Side-chain recognition between a minibinder and the small subunit of hexaprenyl-diphosphate synthase

An aspartate lies among leucine, valine and alanine side chains on one helix of the target, the small subunit of hexaprenyl-diphosphate synthase ((2E,6E)-farnesyl-diphosphate specific). An 81-residue helical minibinder was modelled against this surface, and each variant was made from and compared with the best design up to that point, called the working design. All structures, and all judgments of whether binding rose or fell, were computed rather than measured.

Target sequence: MRYLHKIELELNRLTSRYPFFKKIAFDAEIIKLVDDLNVDENVKCAIVAIDTSMRMQDFINEDNKDSFVLSTDVLSALFYKYLSQPFYQHDFLVLTDCVSRINELKSIRATITDEIALHNINKQIHYMFIQPYMNNEKVVSYE

Starting binder sequence: MSKKEAIIDFFEIIEDFFVEAFEKATGKSSEKLRKIIKKIYGKGDDEIEKRYKKSKRTFEELKKLLKDEDEFLVKMLLVFI

Here is the predicted structure of the unmutated complex.
């Protein structure tokens, strides 16, 4: 979990400097899955950053917008920062495709009322940034 | 430092992250990217409330802004959808 120290330091520095900035908690299941990936630590940081950003955007409302709009934007920016130092061209393409796919799925989700279909689409969104780096057998076991 | 001044300072930090990433990845000038991001956040006069209401800024608006732009720059801006 050394990669978490890197991203946590960056976020803690921001919370110390900007009172309106609120650090967003990472999803514990996603962190466990990212730990097991065979990718560079910067790619792990990038995955955690963009996953947390896209996950929290669903929960932004009138009560929390003052802090969480900025916090999700910072996480999205850190995602690119970690992929550019050095430039991870393959992972950049894979993960930006995931961003596009999540936006598409969220648009489709808005039209669904069937509980089984909602469960399935939410599962796809939940694992979107992990699935390209895991075999299908591993993904099923983390349900 | 006032809350407004701190928010403007914070927007510049976010802008710098995007610009630095673009320059390191491409070796190209970041001037156009910086202008686009400033337009997304406004010229430092926009409040967070206005940014939140514009958070649903359509892919169509970004496509117009990016019509003739480099594919890499377009991909970096998808997170603002």
């Amino acid at each position: 979990m050394r990669y978490l120290h890197k991203i946590e330091l960056e976020l803690n520095r921001l919370t110390s400097r900007y009172p309106f900035f609120k650090k967003i908690a990472f999803d514990a299941e996603i962190i466990k899955l990212v730990d097991d990936l065979n990718v560079d630590e910067n790619v792990k940081c990038a995955i955690v950053a963009i996953d947390t950003s896209m996950r929290m955007q669903d929960f932004i409302n009138e009560d929390n917008k003052d802090s969480f709009v900025l916090s999700t934007d910072v996480l999205s920016a850190l995602f690119y920062k970690y992929l550019s130092q050095p430039f991870y061209q393959h992972d950049f393409l894979v993960l930006t495709d995931c961003v596009s796919r999540i936006n598409e799925l969220k648009s489709i989700r808005a039209t669904i009322t069937d509980e089984i279909a909602l469960h399935n689409i939410n599962k796809q969104i939940h694992y979107m940034f992990i699935q390209p780096y895991m075999n299908n057998e591993k993904v099923v076991s983390y349900e | 430092m006032s809350k407004k001044e701190a928010i403007i300072d914070f927007f510049e930090i976010i802008e710098d992250f995007f610009v630095e990433a673009f320059e390191k990845a491409t070796g190209k000038s970041s001037e156009k990217l910086r202008k686009i991001i400033k337009k997304i956040y406004g010229k430092g006069d926009d409040e967070i409330e206005k940014r939140y209401k514009k958070s649903k800024r359509t892919f169509e608006e970004l496509k117009k802004l990016l019509k003739d732009e480099d594919e890499f720059l377009v991909k970096m801006l998808l997170v603002f959808i």

1. The prediction for K75A was that binding went down. On binder helix 5, K75 had rested against target F92, L93 and T96 and made a backbone hydrogen bond to target Y80. With alanine, the complex could not be modelled reliably. Lysine's long hydrocarbon stem probably supplied packing that a methyl group could not, and K75 was kept.

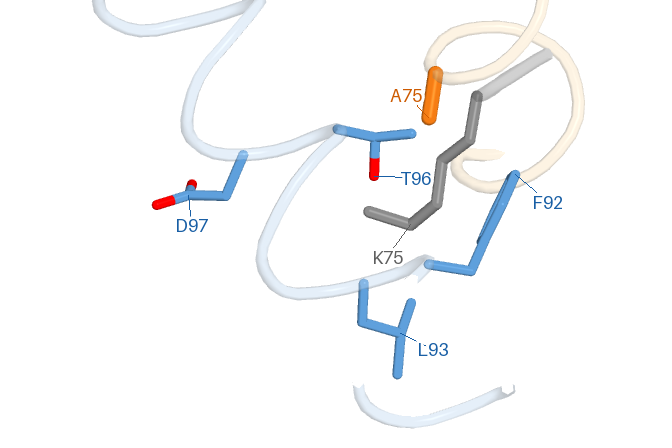
K75A beside target F92, L93, T96 and D97, with the old side chain gray, the new one orange and target residues blue. Dashes in these pictures mark polar contacts in a single prediction; the text counts only contacts that most of the models share.

2. The R51N variant's engagement with the target was predicted to fade. R51, on binder helix 3, had touched target V69 and formed a salt bridge with the aspartate, target D73. The variant had no dependable binding mode and was dropped. Asparagine, short and neutral, presumably lacked the necessary reach and charge.

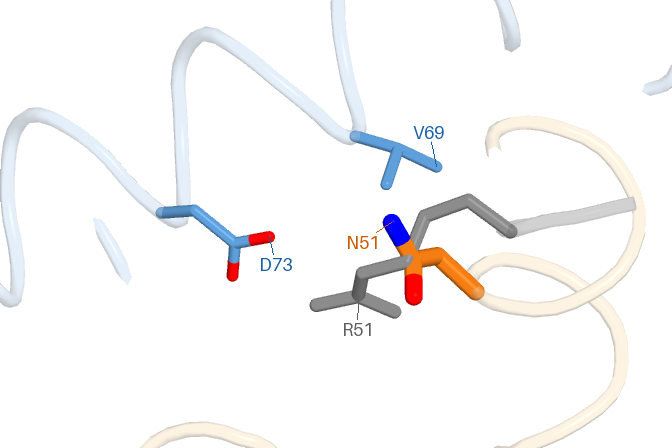
R51N with target V69 and D73.

3. As a result of I48R, predicted affinity toward the target fell. I48, also on binder helix 3, had lain against target D66 and L70. Arginine might in principle have paired with D66, but the variant's placement was too uncertain to show any replacement contact. The compact, nonpolar isoleucine stayed.

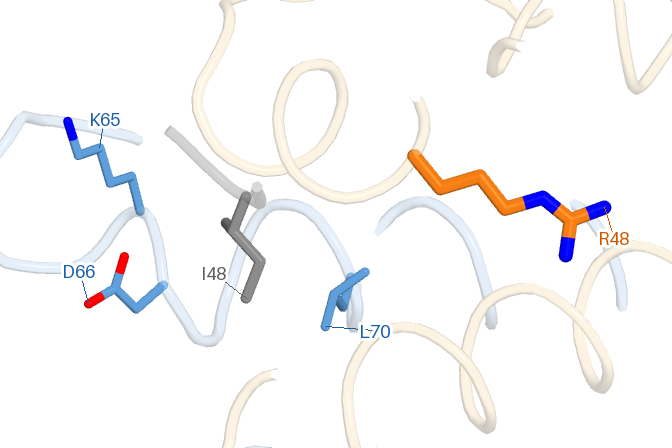
I48R, laid onto the earlier design's pose, near target K65, D66 and L70.

4. K24Y on the binder brought predicted binding down relative to the working design. K24, on binder helix 1, had met target S84 and Q85, where a helix gives way to a loop. No trustworthy complex emerged with tyrosine, whose rigid ring may have suited this polar edge less than a flexible amine. Lysine was retained.

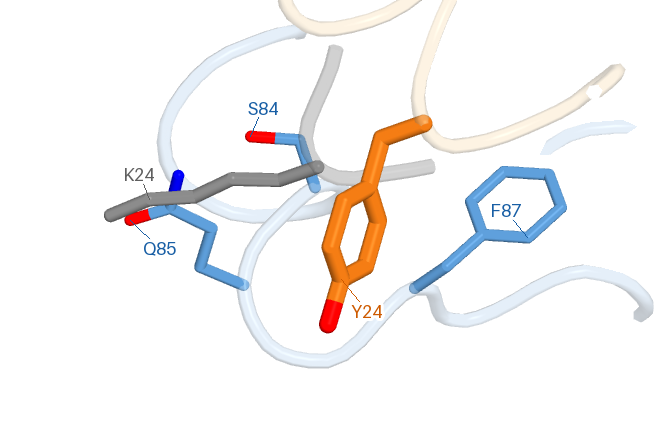
K24Y beside target S84, Q85 and F87.

5. In computed binding, the K75Y variant was impaired. Tyrosine might have been expected to take over lysine's packing against target F92, L93 and T96, but the binder could not be placed with confidence. Together with K75A, this suggested that lysine's flexibility or charge mattered beyond its bulk. The starting sequence remained the working design.

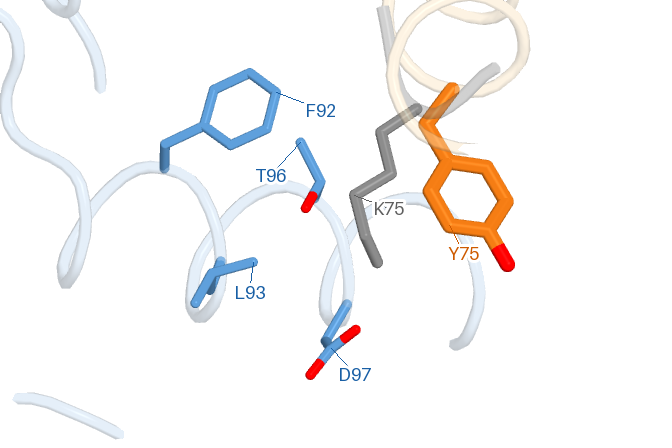
K75Y, superimposed on the earlier design's pose, with target F92, L93, T96 and D97.

6. With I14K, the binder was expected to bind more tightly. On binder helix 1, isoleucine had contacted target V74. Lysine instead lay along target D73 and A77, forming a salt bridge with D73 and a hydrogen bond to target S76. Its nonpolar stem and charged tip appeared to match this mixed surface, and the mutation entered the working design.

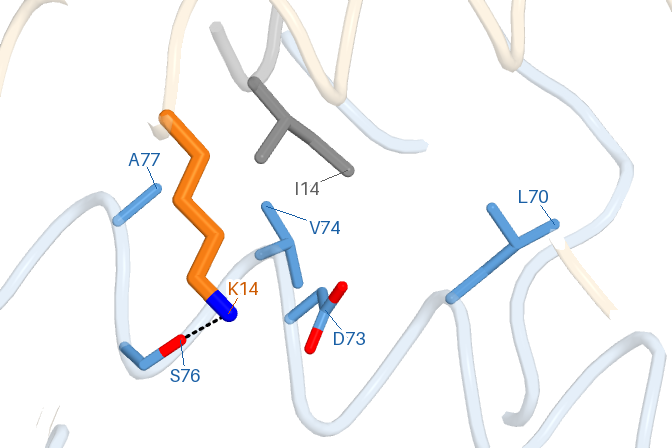
I14K among target L70, D73, V74, S76 and A77.

7. The prediction for F18H with L78M was that binding went sharply down. F18, on binder helix 1, had leaned on target Y80, and L78, on binder helix 5, on target S100. The double variant gave no reliable arrangement and was discarded. A more polar ring beside Y80 was one possible cause, but the two mutations' effects could not be separated.

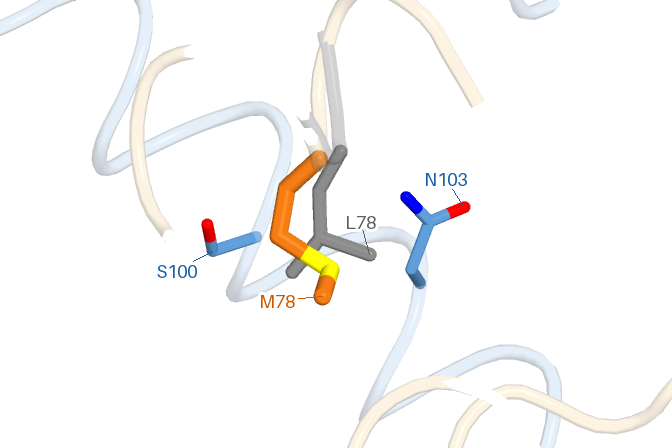
L78M near target S100 and N103.

8. The F59Y variant's engagement with the target was predicted to intensify. On binder helix 4, phenylalanine had rested against target N103 and E104. Tyrosine preserved those contacts and added a hydrogen bond to target S100, so a hydroxyl plausibly made better use of these polar surroundings. Y59 was carried forward.

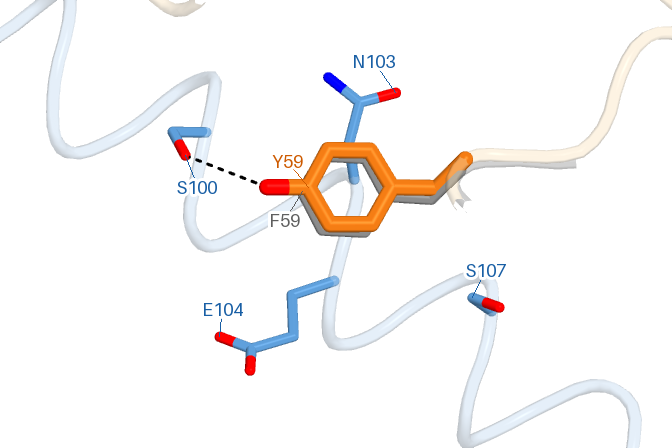
F59Y with target S100, N103, E104 and S107.

9. As a result of F11W, much predicted affinity was lost. F11, on binder helix 1, had touched target L70 and D73, whereas tryptophan held no consistent contact. Binder I7, A21 and I48 also parted from target F20, Y80 and L70, respectively. The larger ring may have disturbed the seating of the helix, and it was not adopted.

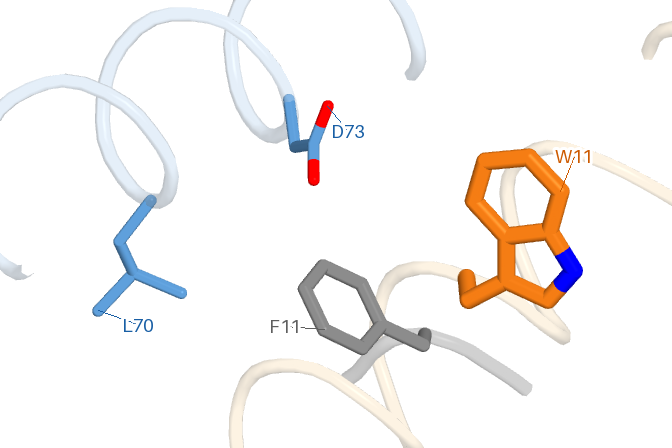
F11W beside target L70 and D73.

10. K24L on the binder put predicted binding below that of the working design. By now K24 contacted target S84 and F87 and donated a hydrogen bond to the S84 backbone. Leucine, which has no side-chain donor, kept only F87. Farther away, the salt bridge from binder D9 to target R17 disappeared. K24 stayed.

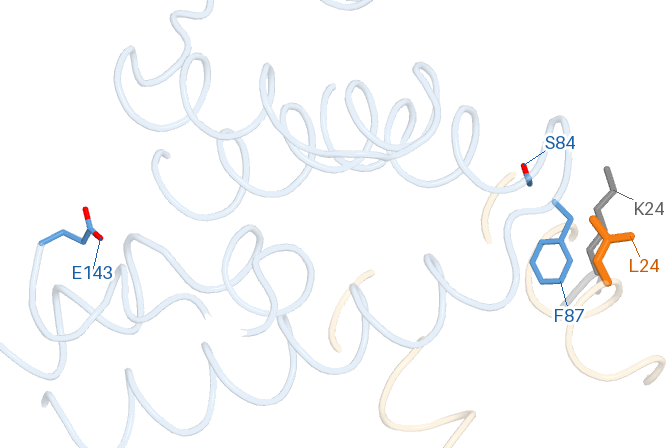
K24L with target S84, F87 and E143.

11. In modelled binding, the K24M variant was severely impaired. Methionine preserved the packing against target S84 and F87 but lost the hydrogen bond to the S84 backbone. The tyrosine, leucine and methionine results all pointed to lysine's charged amine as the useful feature, although the contacts did not explain why methionine cost so much. Lysine was again kept.

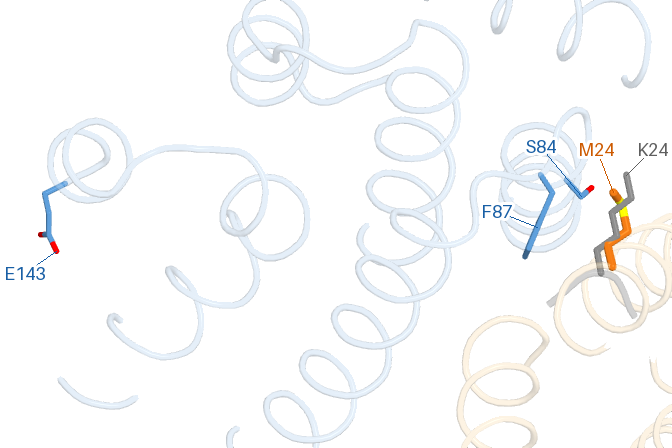
K24M near target S84, F87 and E143.

12. With F18A and S55K, the binder was expected to bind far more tightly. On binder helix 3, S55 had only grazed target I60. Lysine packed against it, hydrogen-bonded to target T72 and formed a salt bridge with target D73. Binder A18 still touched target Y80, as phenylalanine had. The new polar contacts offered a plausible explanation, but neither mutation was tested alone. Both joined the working design.

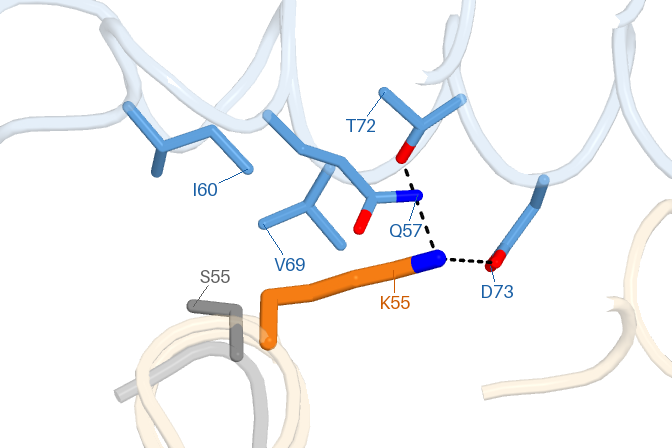
S55K among target Q57, I60, V69, T72 and D73.

13. The prediction for K14S was that binding dropped steeply. Binder K14 had paired with target D73 while stretching across target S76, A77 and Y80. Serine merely brushed D73 and A77. Like the earlier comparison with isoleucine, this suggested that the position needed length and positive charge, and K14 remained.

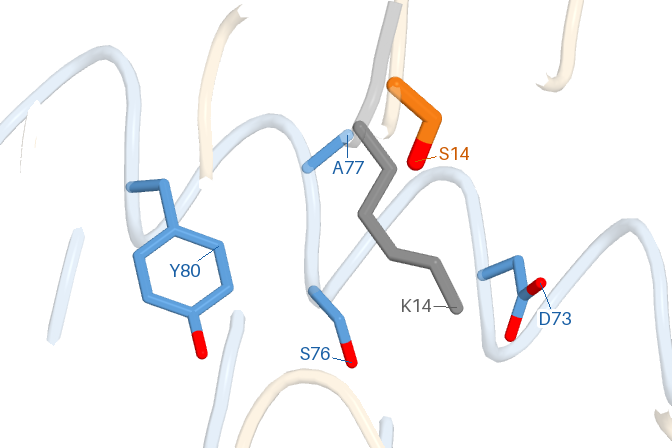
K14S with target D73, S76, A77 and Y80.

14. The A18S variant's engagement with the target was predicted to fade markedly. Serine touched target Y80 as alanine had, but binder A6, E20 and K55 lost their packing against target L70, Q85 and I60, respectively. The local contact did not explain the decline, though burying a hydroxyl against the ring may have been costly. Alanine was retained.

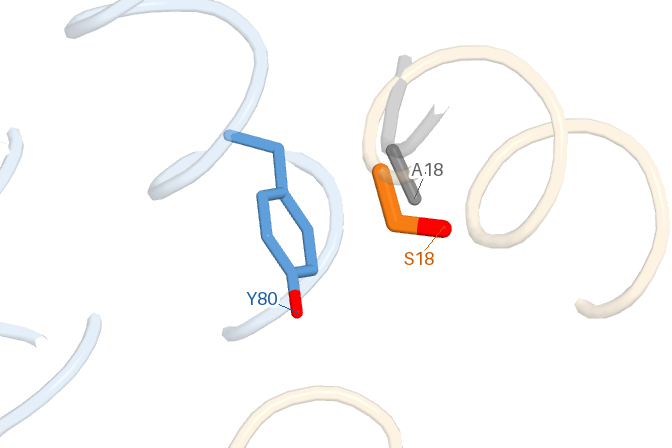
A18S beside target Y80.

15. As a result of F10I, predicted affinity was gained. On binder helix 1, F10 had contacted target L14, Y18, F21, L70 and V74. Isoleucine gave up the aromatic partners, kept the aliphatic ones and touched target D73. Binder I7 and K56 newly reached target V69 and I60, respectively, while binder R51 lost its salt bridge to D73. The smaller side chain perhaps let the binder settle differently, and it was carried forward.

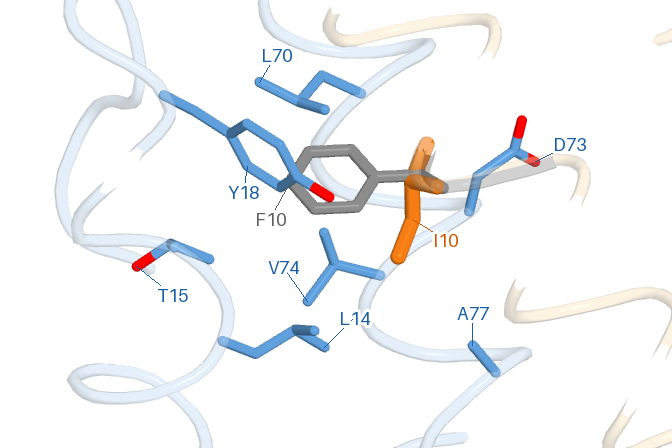
F10I among target L14, Y18, L70, D73 and V74.

16. A21Q and K56T on the binder lowered predicted binding relative to the working design. On binder helix 1, A21 had touched only target F92, and glutamine added target Y80, S84 and F87. On binder helix 3, K56 had lain against target I60 and hydrogen-bonded to its backbone, whereas threonine only skimmed target N103. That loss may have outweighed glutamine's wider reach, but neither mutation could be singled out, and neither was kept.

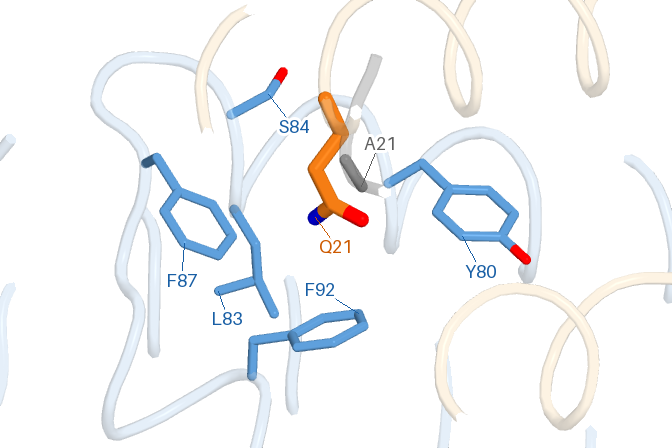
A21Q with target Y80, L83, S84, F87 and F92.

The best design overall was variant 15, which carried F10I, I14K, F18A, S55K and F59Y. Its interface was modelled with confidence, and it was predicted to bind far better than the starting design.

Final binder sequence: MSKKEAIIDIFEIKEDFAVEAFEKATGKSSEKLRKIIKKIYGKGDDEIEKRYKKKKRTYEELKKLLKDEDEFLVKMLLVFI

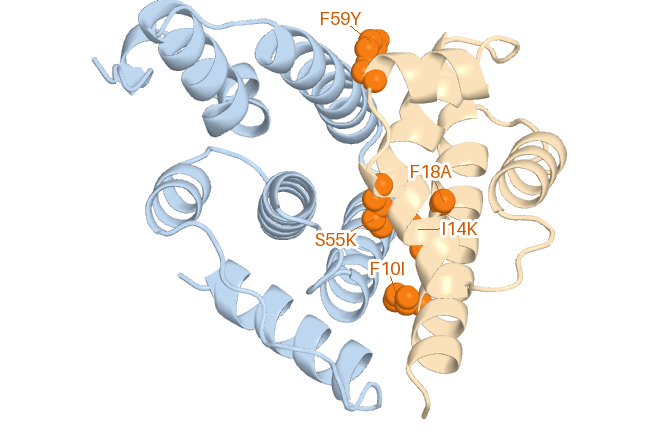
The whole final complex, with the target pale blue, the binder pale orange and side chains that differ from the start as orange spheres.

Against this target, the predictions favored long, positively charged side chains around target D73. Lysines at binder positions 14 and 55 paired with it while also packing against the surrounding surface. Lysine was likewise preferred at position 24, which hydrogen-bonded to the backbone of target S84, and at position 75, which paired with target D97 in the final model. Compact nonpolar residues were favored elsewhere: isoleucine at position 10 against target L14, L70 and V74, and alanine at position 18 against target Y80, the latter adopted together with K55. Tyrosine suited position 59, beside target N103 and E104.

The predictions argued against replacing the lysines at binder positions 14, 24 and 75 with the neutral residues tried, and against tryptophan at 11, serine at 18 and, in the starting design, asparagine at 51. Arginine also fared worse than isoleucine at position 48, so added positive charge appeared useful only where it was well placed to meet a partner on the target.